User: How does a small helical binder grip a site that mixes greasy methionine and leucine side chains with charged groups and exposed loop backbone? My target is an ester cyclase from Actinomycetota, and the binder has 63 residues.

Target sequence: MSEDNKRLVRRALEEMYGQGDVALADEVVHADFVDHEPGHPSGPTGAESVKQTVQRLRSSFGDLRFDVQDEIAEGDKVVQRVIMSGRHTGPLMGSEPTGREFAVRHVYIWRIAEGKIVEHWGIRDDLGHLHQLGLLGASG

Starting binder: MSEEERRQVIAEERAQWLERIGARSGKSEEERREILADFEQAAAAGEPLDMELFRRFLRRLLS

Modelled complex:
Amino acid sequence: MSEDNKRLVRRALEEMYGQGDVALADEVVHADFVDHEPGHPSGPTGAESVKQTVQRLRSSFGDLRFDVQDEIAEGDKVVQRVIMSGRHTGPLMGSEPTGREFAVRHVYIWRIAEGKIVEHWGIRDDLGHLHQLGLLGASG
Amino acid sequence: MSEEERRQVIAEERAQWLERIGARSGKSEEERREILADFEQAAAAGEPLDMELFRRFLRRLLS
């Protein structure tokens, strides 16, 4: 059970998010899926939420990759310590792509129900990300 | 998409980035709400919606 949950979220992160296999969302994402990320609250739930997130990430970033550094499962939860890397190849916040590479450290928490991903929380280094892309100005 | 619609989409995206970053700034919830409201007001008032406007409010969040 814990090992199956780890394999599920590892596959989702690397293939669905990292490689853009959005069709996988129909297989591995629960109909009741909710992403608890802070930010603007509009958008769908379930598999469509995941597909939108994947599409948004890949519209701004090329060579997108998620390298799992640590993975802990307990009960119905999996926690991953992750390095998200890529290159700024598309528009972001209306800014032209910079071509810069990035590598930022994140923590993701997933809840699994009925063999599917049903909740996600994320701790993201958004400030470090913008800093690496040069979007904070000359000193930032 | 019209120019005004594109401007609104950009402003909303920037507000989301400010909100996420601000949540980890150490400022009180009240201070963060005030700063985000001021950003939204500036965007709605037609100030140039460039990265300098975004950076100004980001610096307020982090100061």

Expert: It has to cover the nonpolar surface while offering partners to polar groups that lose their water. At the start, binder Trp17 and Phe54 lie against target Met93 and Leu130, and binder Arg20 forms a salt bridge with target Asp126. The binder's first and third helices supply the contacts. Every structure and binding verdict here comes from computation rather than experiment.

User: What's the predicted binding outcome of Gln16Trp + Trp17Met in the binder?

Expert: An improvement, making this mutant the current lead. In the first helix, Gln16 rests against target Gly39 and His40, whereas Trp16 lies along Pro38, His40 and Pro41 and hydrogen bonds to the backbone of Pro38 and Gly39. Met17 keeps the old tryptophan's contacts with target Met93, Asp126 and Leu130 but gives up Leu92. Binder Glu13 also trades a hydrogen bond to target Met93 for a salt bridge with target Arg56. Fuller loop coverage may help, but neither substitution can be credited alone.

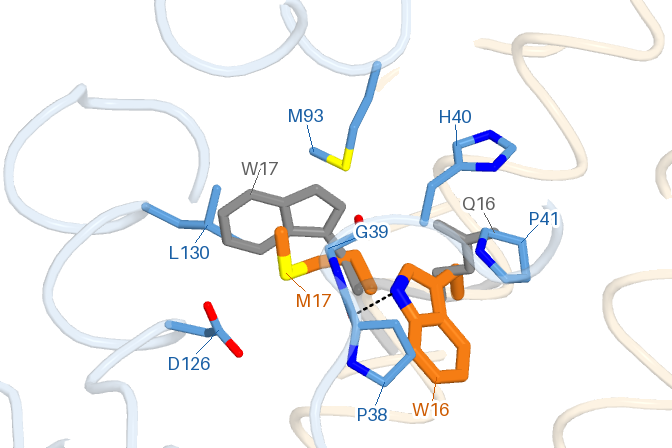
Gln16Trp + Trp17Met, with old side chains in gray, new ones in orange, and target residues including Pro38, His40 and Met93 in blue. These views use one predicted model apiece and draw its polar contacts as dashes; a bond that most other predictions lack is treated as absent in the text.

User: If you tried Arg24Phe + Arg55Glu + Leu58Ala on that lead, what would you anticipate?

Expert: A steep decline in predicted binding. In the lead's third helix, Arg55 hydrogen bonds to the backbone of target Leu135, while binder Arg24 and Leu58 only graze the target. Glutamate's side chain cannot donate such a bond, which may matter, but the mutant has no reliable modelled placement to inspect.

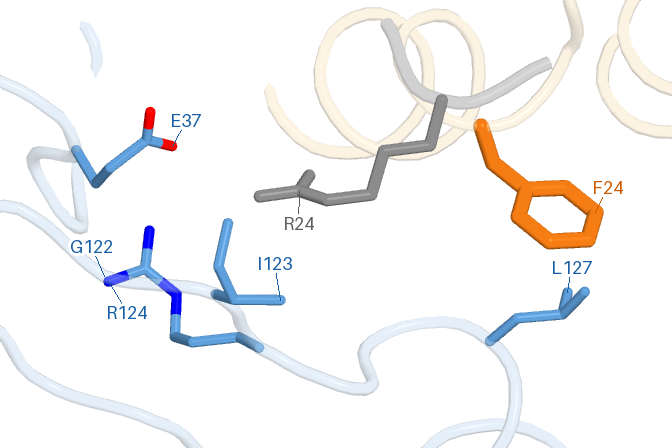
Arg24Phe, laid onto the earlier design's pose, near target Glu37, Ile123 and Arg124.

User: Give a verdict on Arg55Tyr: tighter, looser, or the same predicted binding?

Expert: Much looser in the model. Like arginine, tyrosine bonds to the backbone of target Leu135 and touches Leu136 and Gly137. It even adds packing against Leu135 and a backbone hydrogen bond to Gly137, so the contacts do not explain the loss.

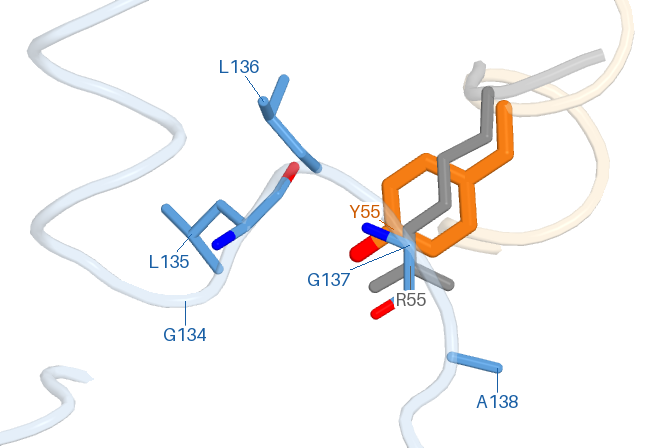
Arg55Tyr beside the target stretch from Gly134 to Ala138.

User: Is predicted binding gained or reduced with Arg6Asn + Ile21Phe + Leu62Met?

Expert: Greatly reduced, by prediction. In the lead, Arg6 just brushes target Gly94, Ile21 meets target Asp126 and Leu127, and Leu62 also leans on Leu127. Reshaping both partners of that leucine could spoil the fit, though the mutant's binding position is too uncertain to tell.

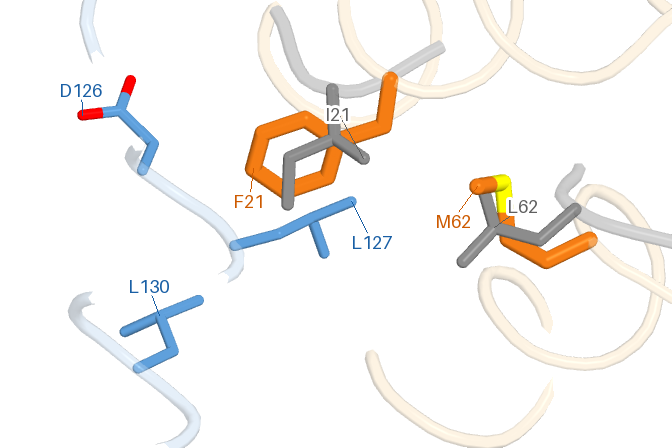
Ile21Phe + Leu62Met with target Asp126, Leu127 and Leu130.

User: What's the computed outcome of Glu13Met + Arg24Leu + Met51Val?

Expert: A large reduction. The lead's Glu13 pairs with target Arg56 and touches Met93, its Met51 contacts target Leu135, and its Arg24 makes only glancing contact. Losing the charge at 13 or the reach at 51 could hurt, but no dependable complex emerges to separate these possibilities.

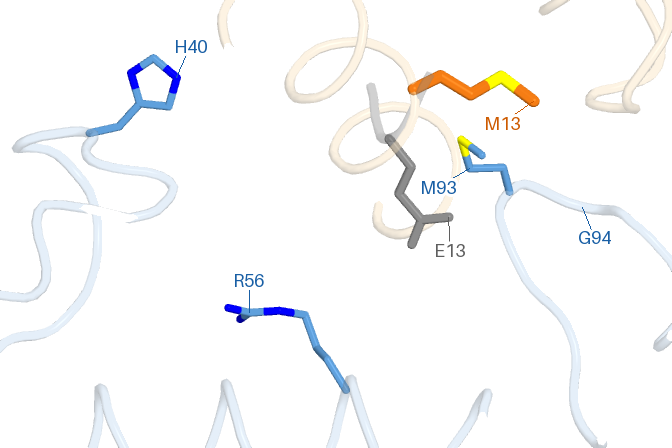
Glu13Met among target His40, Arg56, Met93 and Gly94.

User: What would you anticipate from Arg14Phe + Phe54Arg + Arg55Ile?

Expert: A sharp decline in expected binding. Binder Arg14 and Arg55 hydrogen bond to the backbone of target Met93 and Leu135, respectively, while binder Phe54 covers target Met93 and Leu130. The substitutions remove those donor side chains and put a charge where a ring meets greasy surface. Either could be costly, though the new contacts cannot be modelled with confidence.

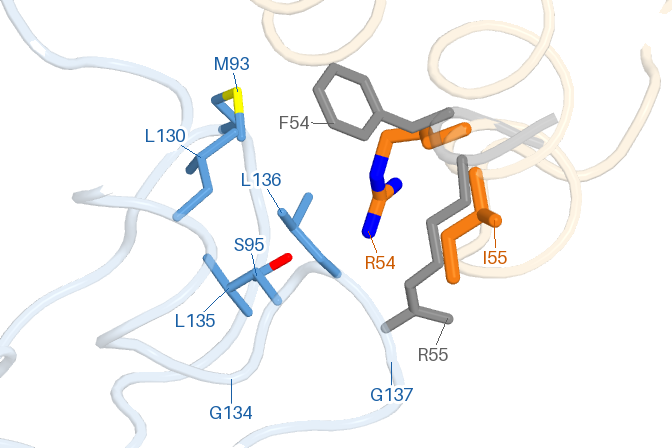
Phe54Arg + Arg55Ile, superimposed on the earlier design's pose, with target Met93, Leu130 and Leu135.

User: Tighter, looser, or the same with Ile10Tyr + Arg20Met + Ile21Trp?

Expert: Far looser, the prediction says. In the lead, Ile10 sits on target Met93 and Gly94, Ile21 sits on target Asp126 and Leu127, and Arg20 bonds to target Asp126 and the Gly39 backbone. Methionine cannot keep the salt bridge, and the large rings may crowd the interface. Without a trustworthy pose, both explanations remain inferences.

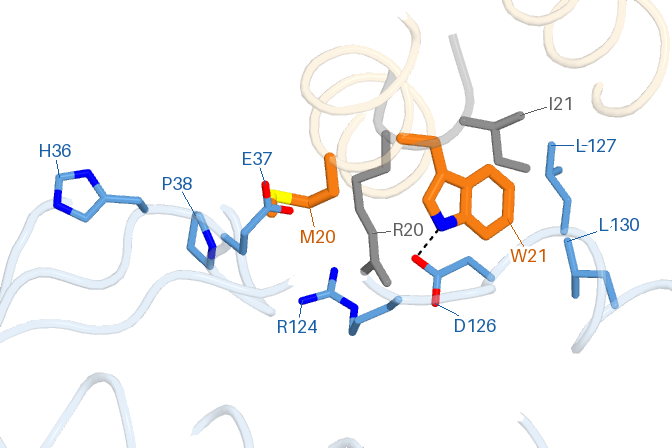
Arg20Met + Ile21Trp near target Pro38, Arg124, Asp126 and Leu127.

User: Is binding expected to be gained or reduced with Glu12Tyr?

Expert: Reduced, in the model. Binder Glu12 scarcely reaches target Pro41, while tyrosine settles against it. Meanwhile, the hydrogen bond to the target's Pro38 backbone passes from binder Trp16 to Arg20. Aromatic rings often pack well on proline, so the loss has no obvious cause in these contacts.

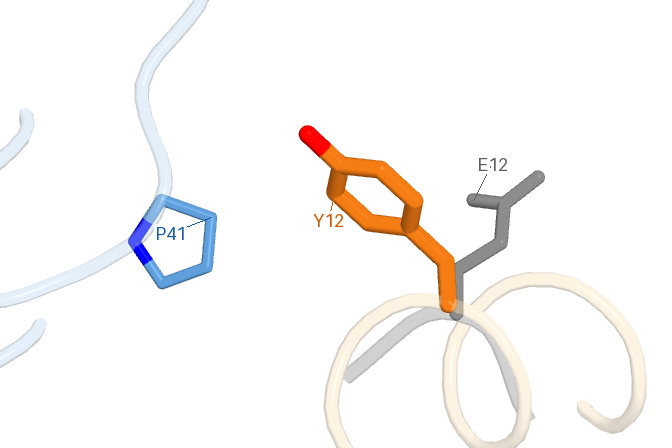
Glu12Tyr next to target Pro41.

User: What's the binding outcome of Ile10Val?

Expert: No meaningful shift is predicted, so the lead keeps Ile10. Valine touches target Met93 and Gly94 just as isoleucine does, suggesting that the extra carbon contributes little.

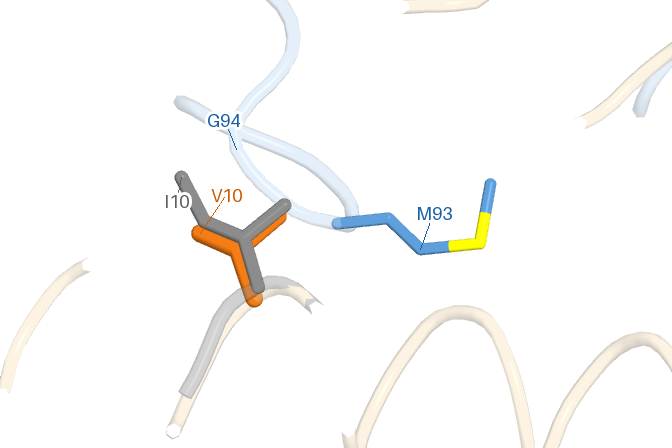
Ile10Val beside target Met93 and Gly94.

User: If you tried Arg55Gln, what would you anticipate?

Expert: Essentially no change in predicted binding, and Arg55 stays. Glutamine preserves the hydrogen bond to the target's Leu135 backbone and the packing on Leu136 and Gly137. The positive charge thus seems dispensable when another slender, flexible donor takes its place.

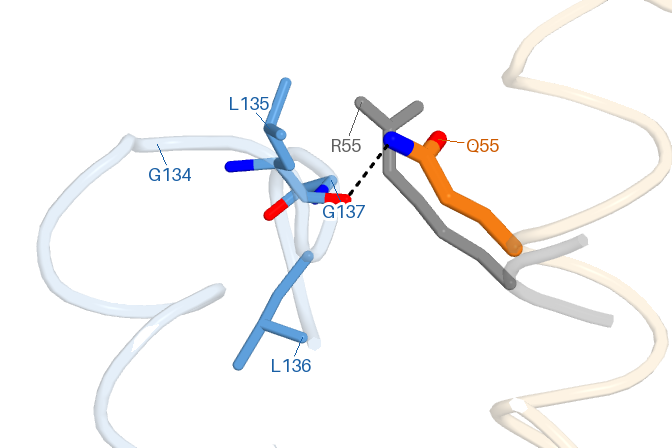
Arg55Gln along target Gly134, Leu135, Leu136 and Gly137.

User: Give a verdict on Arg14Gln: tighter, looser, or the same?

Expert: Tighter, as computed, and this mutant becomes the current lead. Both side chains touch target Met93 and hydrogen bond to its backbone. The differences appear along the same helix: binder Glu13 gains hydrogen bonds to target His40 and the Met93 backbone, and binder Arg20 gains one to the target's Pro38 backbone. A smaller, neutral residue may let its neighbours seat better.

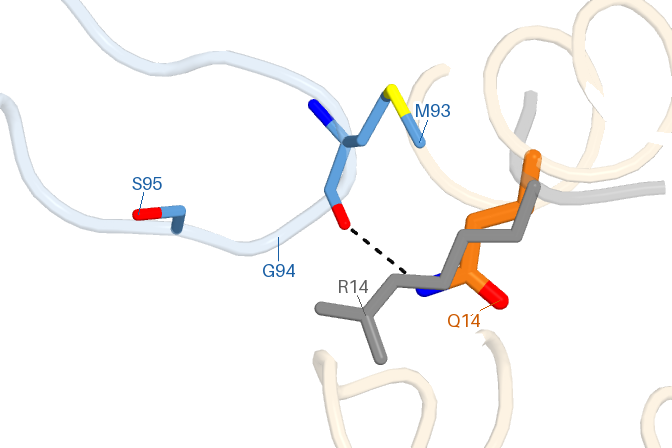
Arg14Gln with target Met93, Gly94 and Ser95.

User: Is binding gained or reduced with Val9Ile?

Expert: Neither; it is predicted to stay about the same, and Val9 is retained. Valine hardly reaches target Arg56, whereas isoleucine rests against it. This added contact with a flexible, charged side chain apparently offers little.

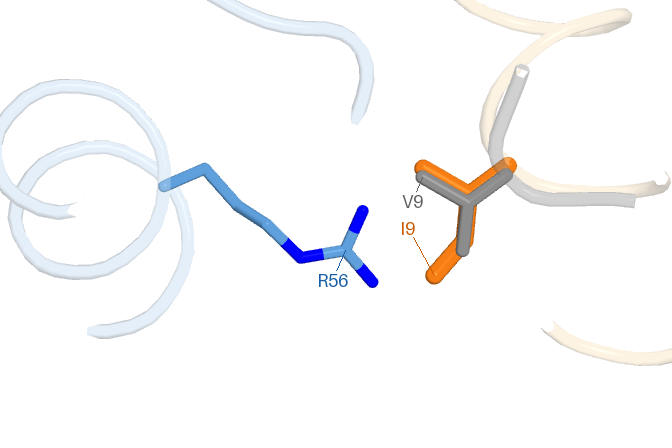
Val9Ile near target Arg56.

User: What's the predicted outcome of Glu13Ile + Met17Ile?

Expert: A large reduction. The lead's Glu13 bonds to target His40, Arg56 and the Met93 backbone, while its Met17 nestles against target Met93, Asp126 and Leu130. Isoleucine has no polar side-chain group to replace the former, and its branched shape may fit poorly in place of the latter. The mutant cannot be placed reliably, so the blame remains unassigned.

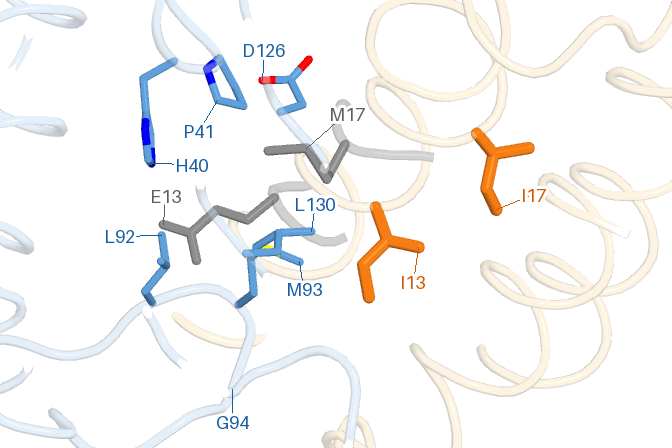
Glu13Ile + Met17Ile, overlaid on the earlier design's pose, with target His40, Met93, Asp126 and Leu130.

User: What would you anticipate from Trp16Gln + Phe39Tyr + Glu40Asn?

Expert: An improvement in predicted binding, so all three enter the current lead. Binder position 16 returns to glutamine, keeping contact with target His40 and Pro41 and replacing tryptophan's packing on Pro38 with a backbone hydrogen bond. Binder positions 39 and 40, in the second helix, make no lasting target contact before or after. The new bond may help, but indirect effects from that helix cannot be excluded.

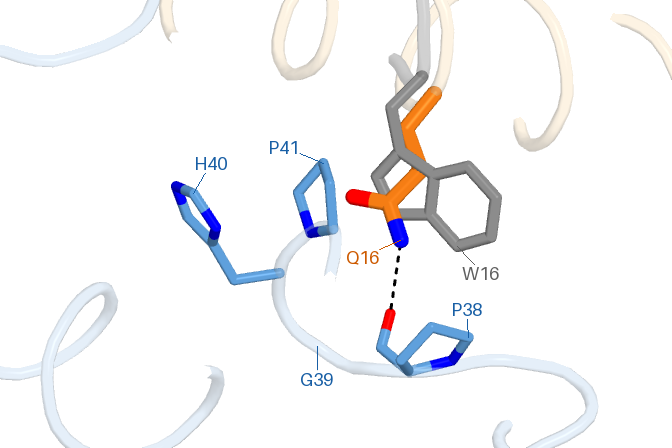
Trp16Gln beside target Pro38, Gly39, His40 and Pro41.

User: Your verdict on Gln16His + Arg55Phe: tighter, looser, or the same?

Expert: Much looser, by prediction. Binder His16 reproduces glutamine's contacts. Phe55 keeps target Leu136 but loses Gly137 and the hydrogen bond to the Leu135 backbone, and binder Ile10 slips off target Met93. Given the Arg55Tyr result, the ring at 55 is the likelier cause, although this pair does not isolate it.

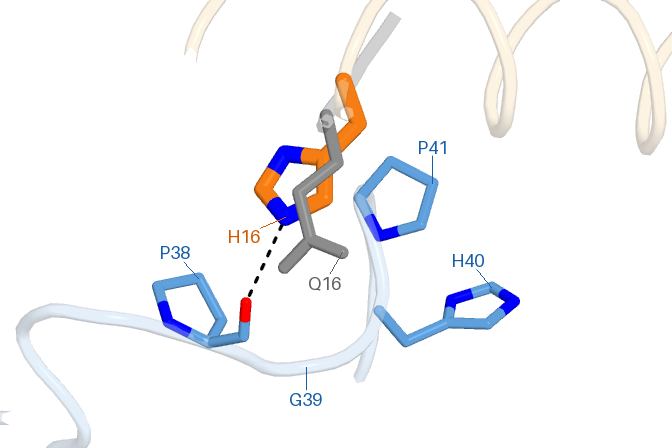
Gln16His with the target loop from Pro38 to Pro41.

User: Is binding gained or reduced with Arg55Tyr on the current lead?

Expert: Greatly reduced again in the model. Tyrosine retains the bond to the target's Leu135 backbone but lies against Leu135 instead of Leu136 and Gly137. Elsewhere, binder Gln16 loses its bond to target Pro38, binder Ile21 leaves target Asp126, and binder Met51 leaves target Leu135. The rigid ring may suit this loop poorly even when a hydrogen bond survives.

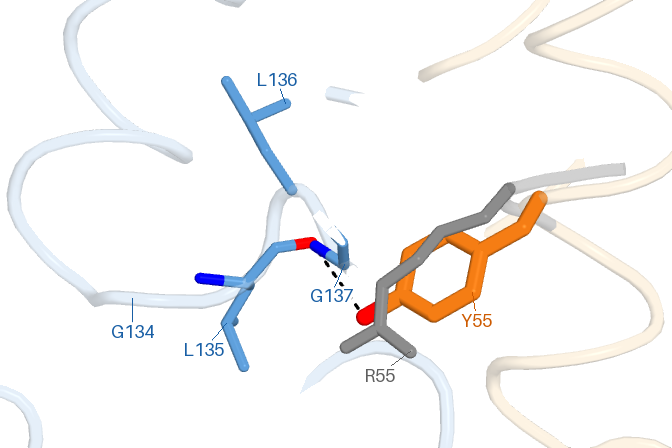
Arg55Tyr near target Gly134, Leu135, Leu136 and Gly137.

User: What's the binding outcome of Arg24Ile?

Expert: A large predicted reduction. In the current lead, Arg24 hydrogen bonds to the backbone of target Arg124. Isoleucine makes no persistent contact, the binder shifts position, and its Gln16 loses the bond to target Pro38. The long donor side chain may help hold the first helix in register.

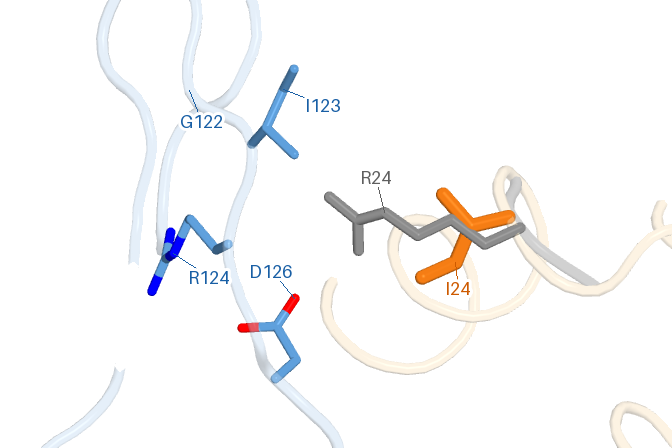
Arg24Ile with target Gly122, Ile123, Arg124 and Asp126.

User: If you tried Gln41Ala, what would you anticipate?

Expert: Essentially no change in computed binding, so Gln41 stays. Neither side chain at this position in the binder's second helix keeps in touch with the target, which probably explains the indifference.

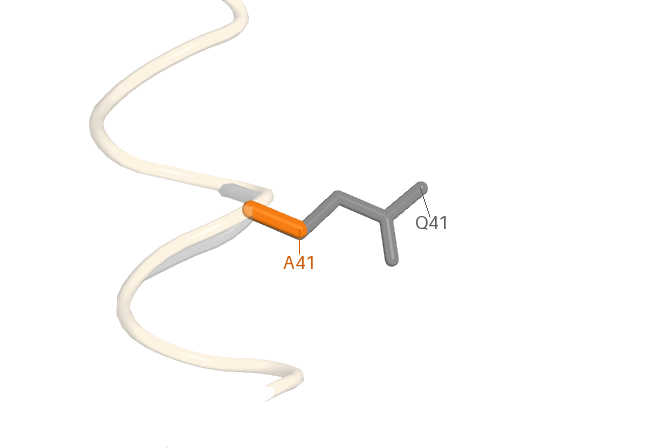
Gln41Ala in the binder, with no target residue close enough to be drawn.

User: Which design comes out best overall?

Expert: The lead carrying Arg14Gln + Trp17Met + Phe39Tyr + Glu40Asn, with position 16 back at its original glutamine. It is predicted to bind far better than the starting design, and its interface is modelled with confidence.

Final binder: MSEEERRQVIAEEQAQMLERIGARSGKSEEERREILADYNQAAAAGEPLDMELFRRFLRRLLS

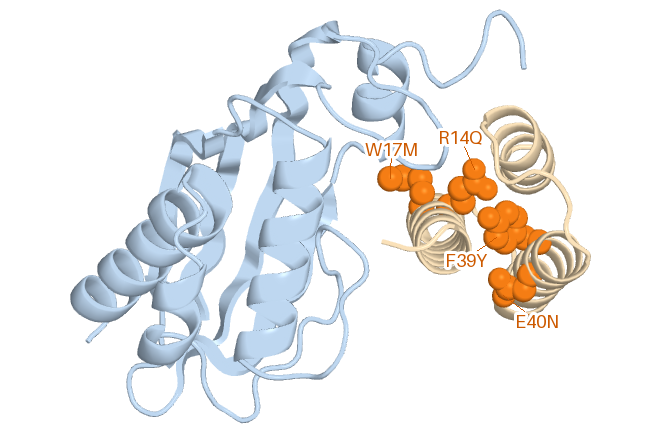
The whole final complex, with the target in pale blue, the binder in pale orange, and side chains that differ from the start as orange spheres.

User: So what does this target want from a binder?

Expert: The predictions favor a nonpolar centre bordered by flexible polar side chains. Binder Ile10, Met17, Met51 and Phe54 surround target Met93, with Met17 and Phe54 also covering target Leu130. Binder Ile21, Leu58 and Leu62 gather on target Leu127. Valine serves about equally well at 10, but the other nonpolar positions change only in combinations, so their individual needs are less certain.

Around that centre, the models favor hydrogen bonds to exposed target backbone: binder Gln14 to Met93, Gln16 and Arg20 to Pro38, Arg24 to Arg124, and arginine or glutamine at 55 to Leu135. The best design also pairs binder Glu13 with target His40 and binder Arg20 with target Asp126.

The clearest things to avoid in the binder are tyrosine at 55, isoleucine at 24 and, less severely, tyrosine at 12. Combined substitutions also cast doubt on nonpolar residues at 13 or 20, large rings at 21 and a charge at 54. Extra packing at the rim brings no predicted gain by itself, so the better prospect is to keep the greasy centre covered and the target's backbone within reach of slender hydrogen bond donors.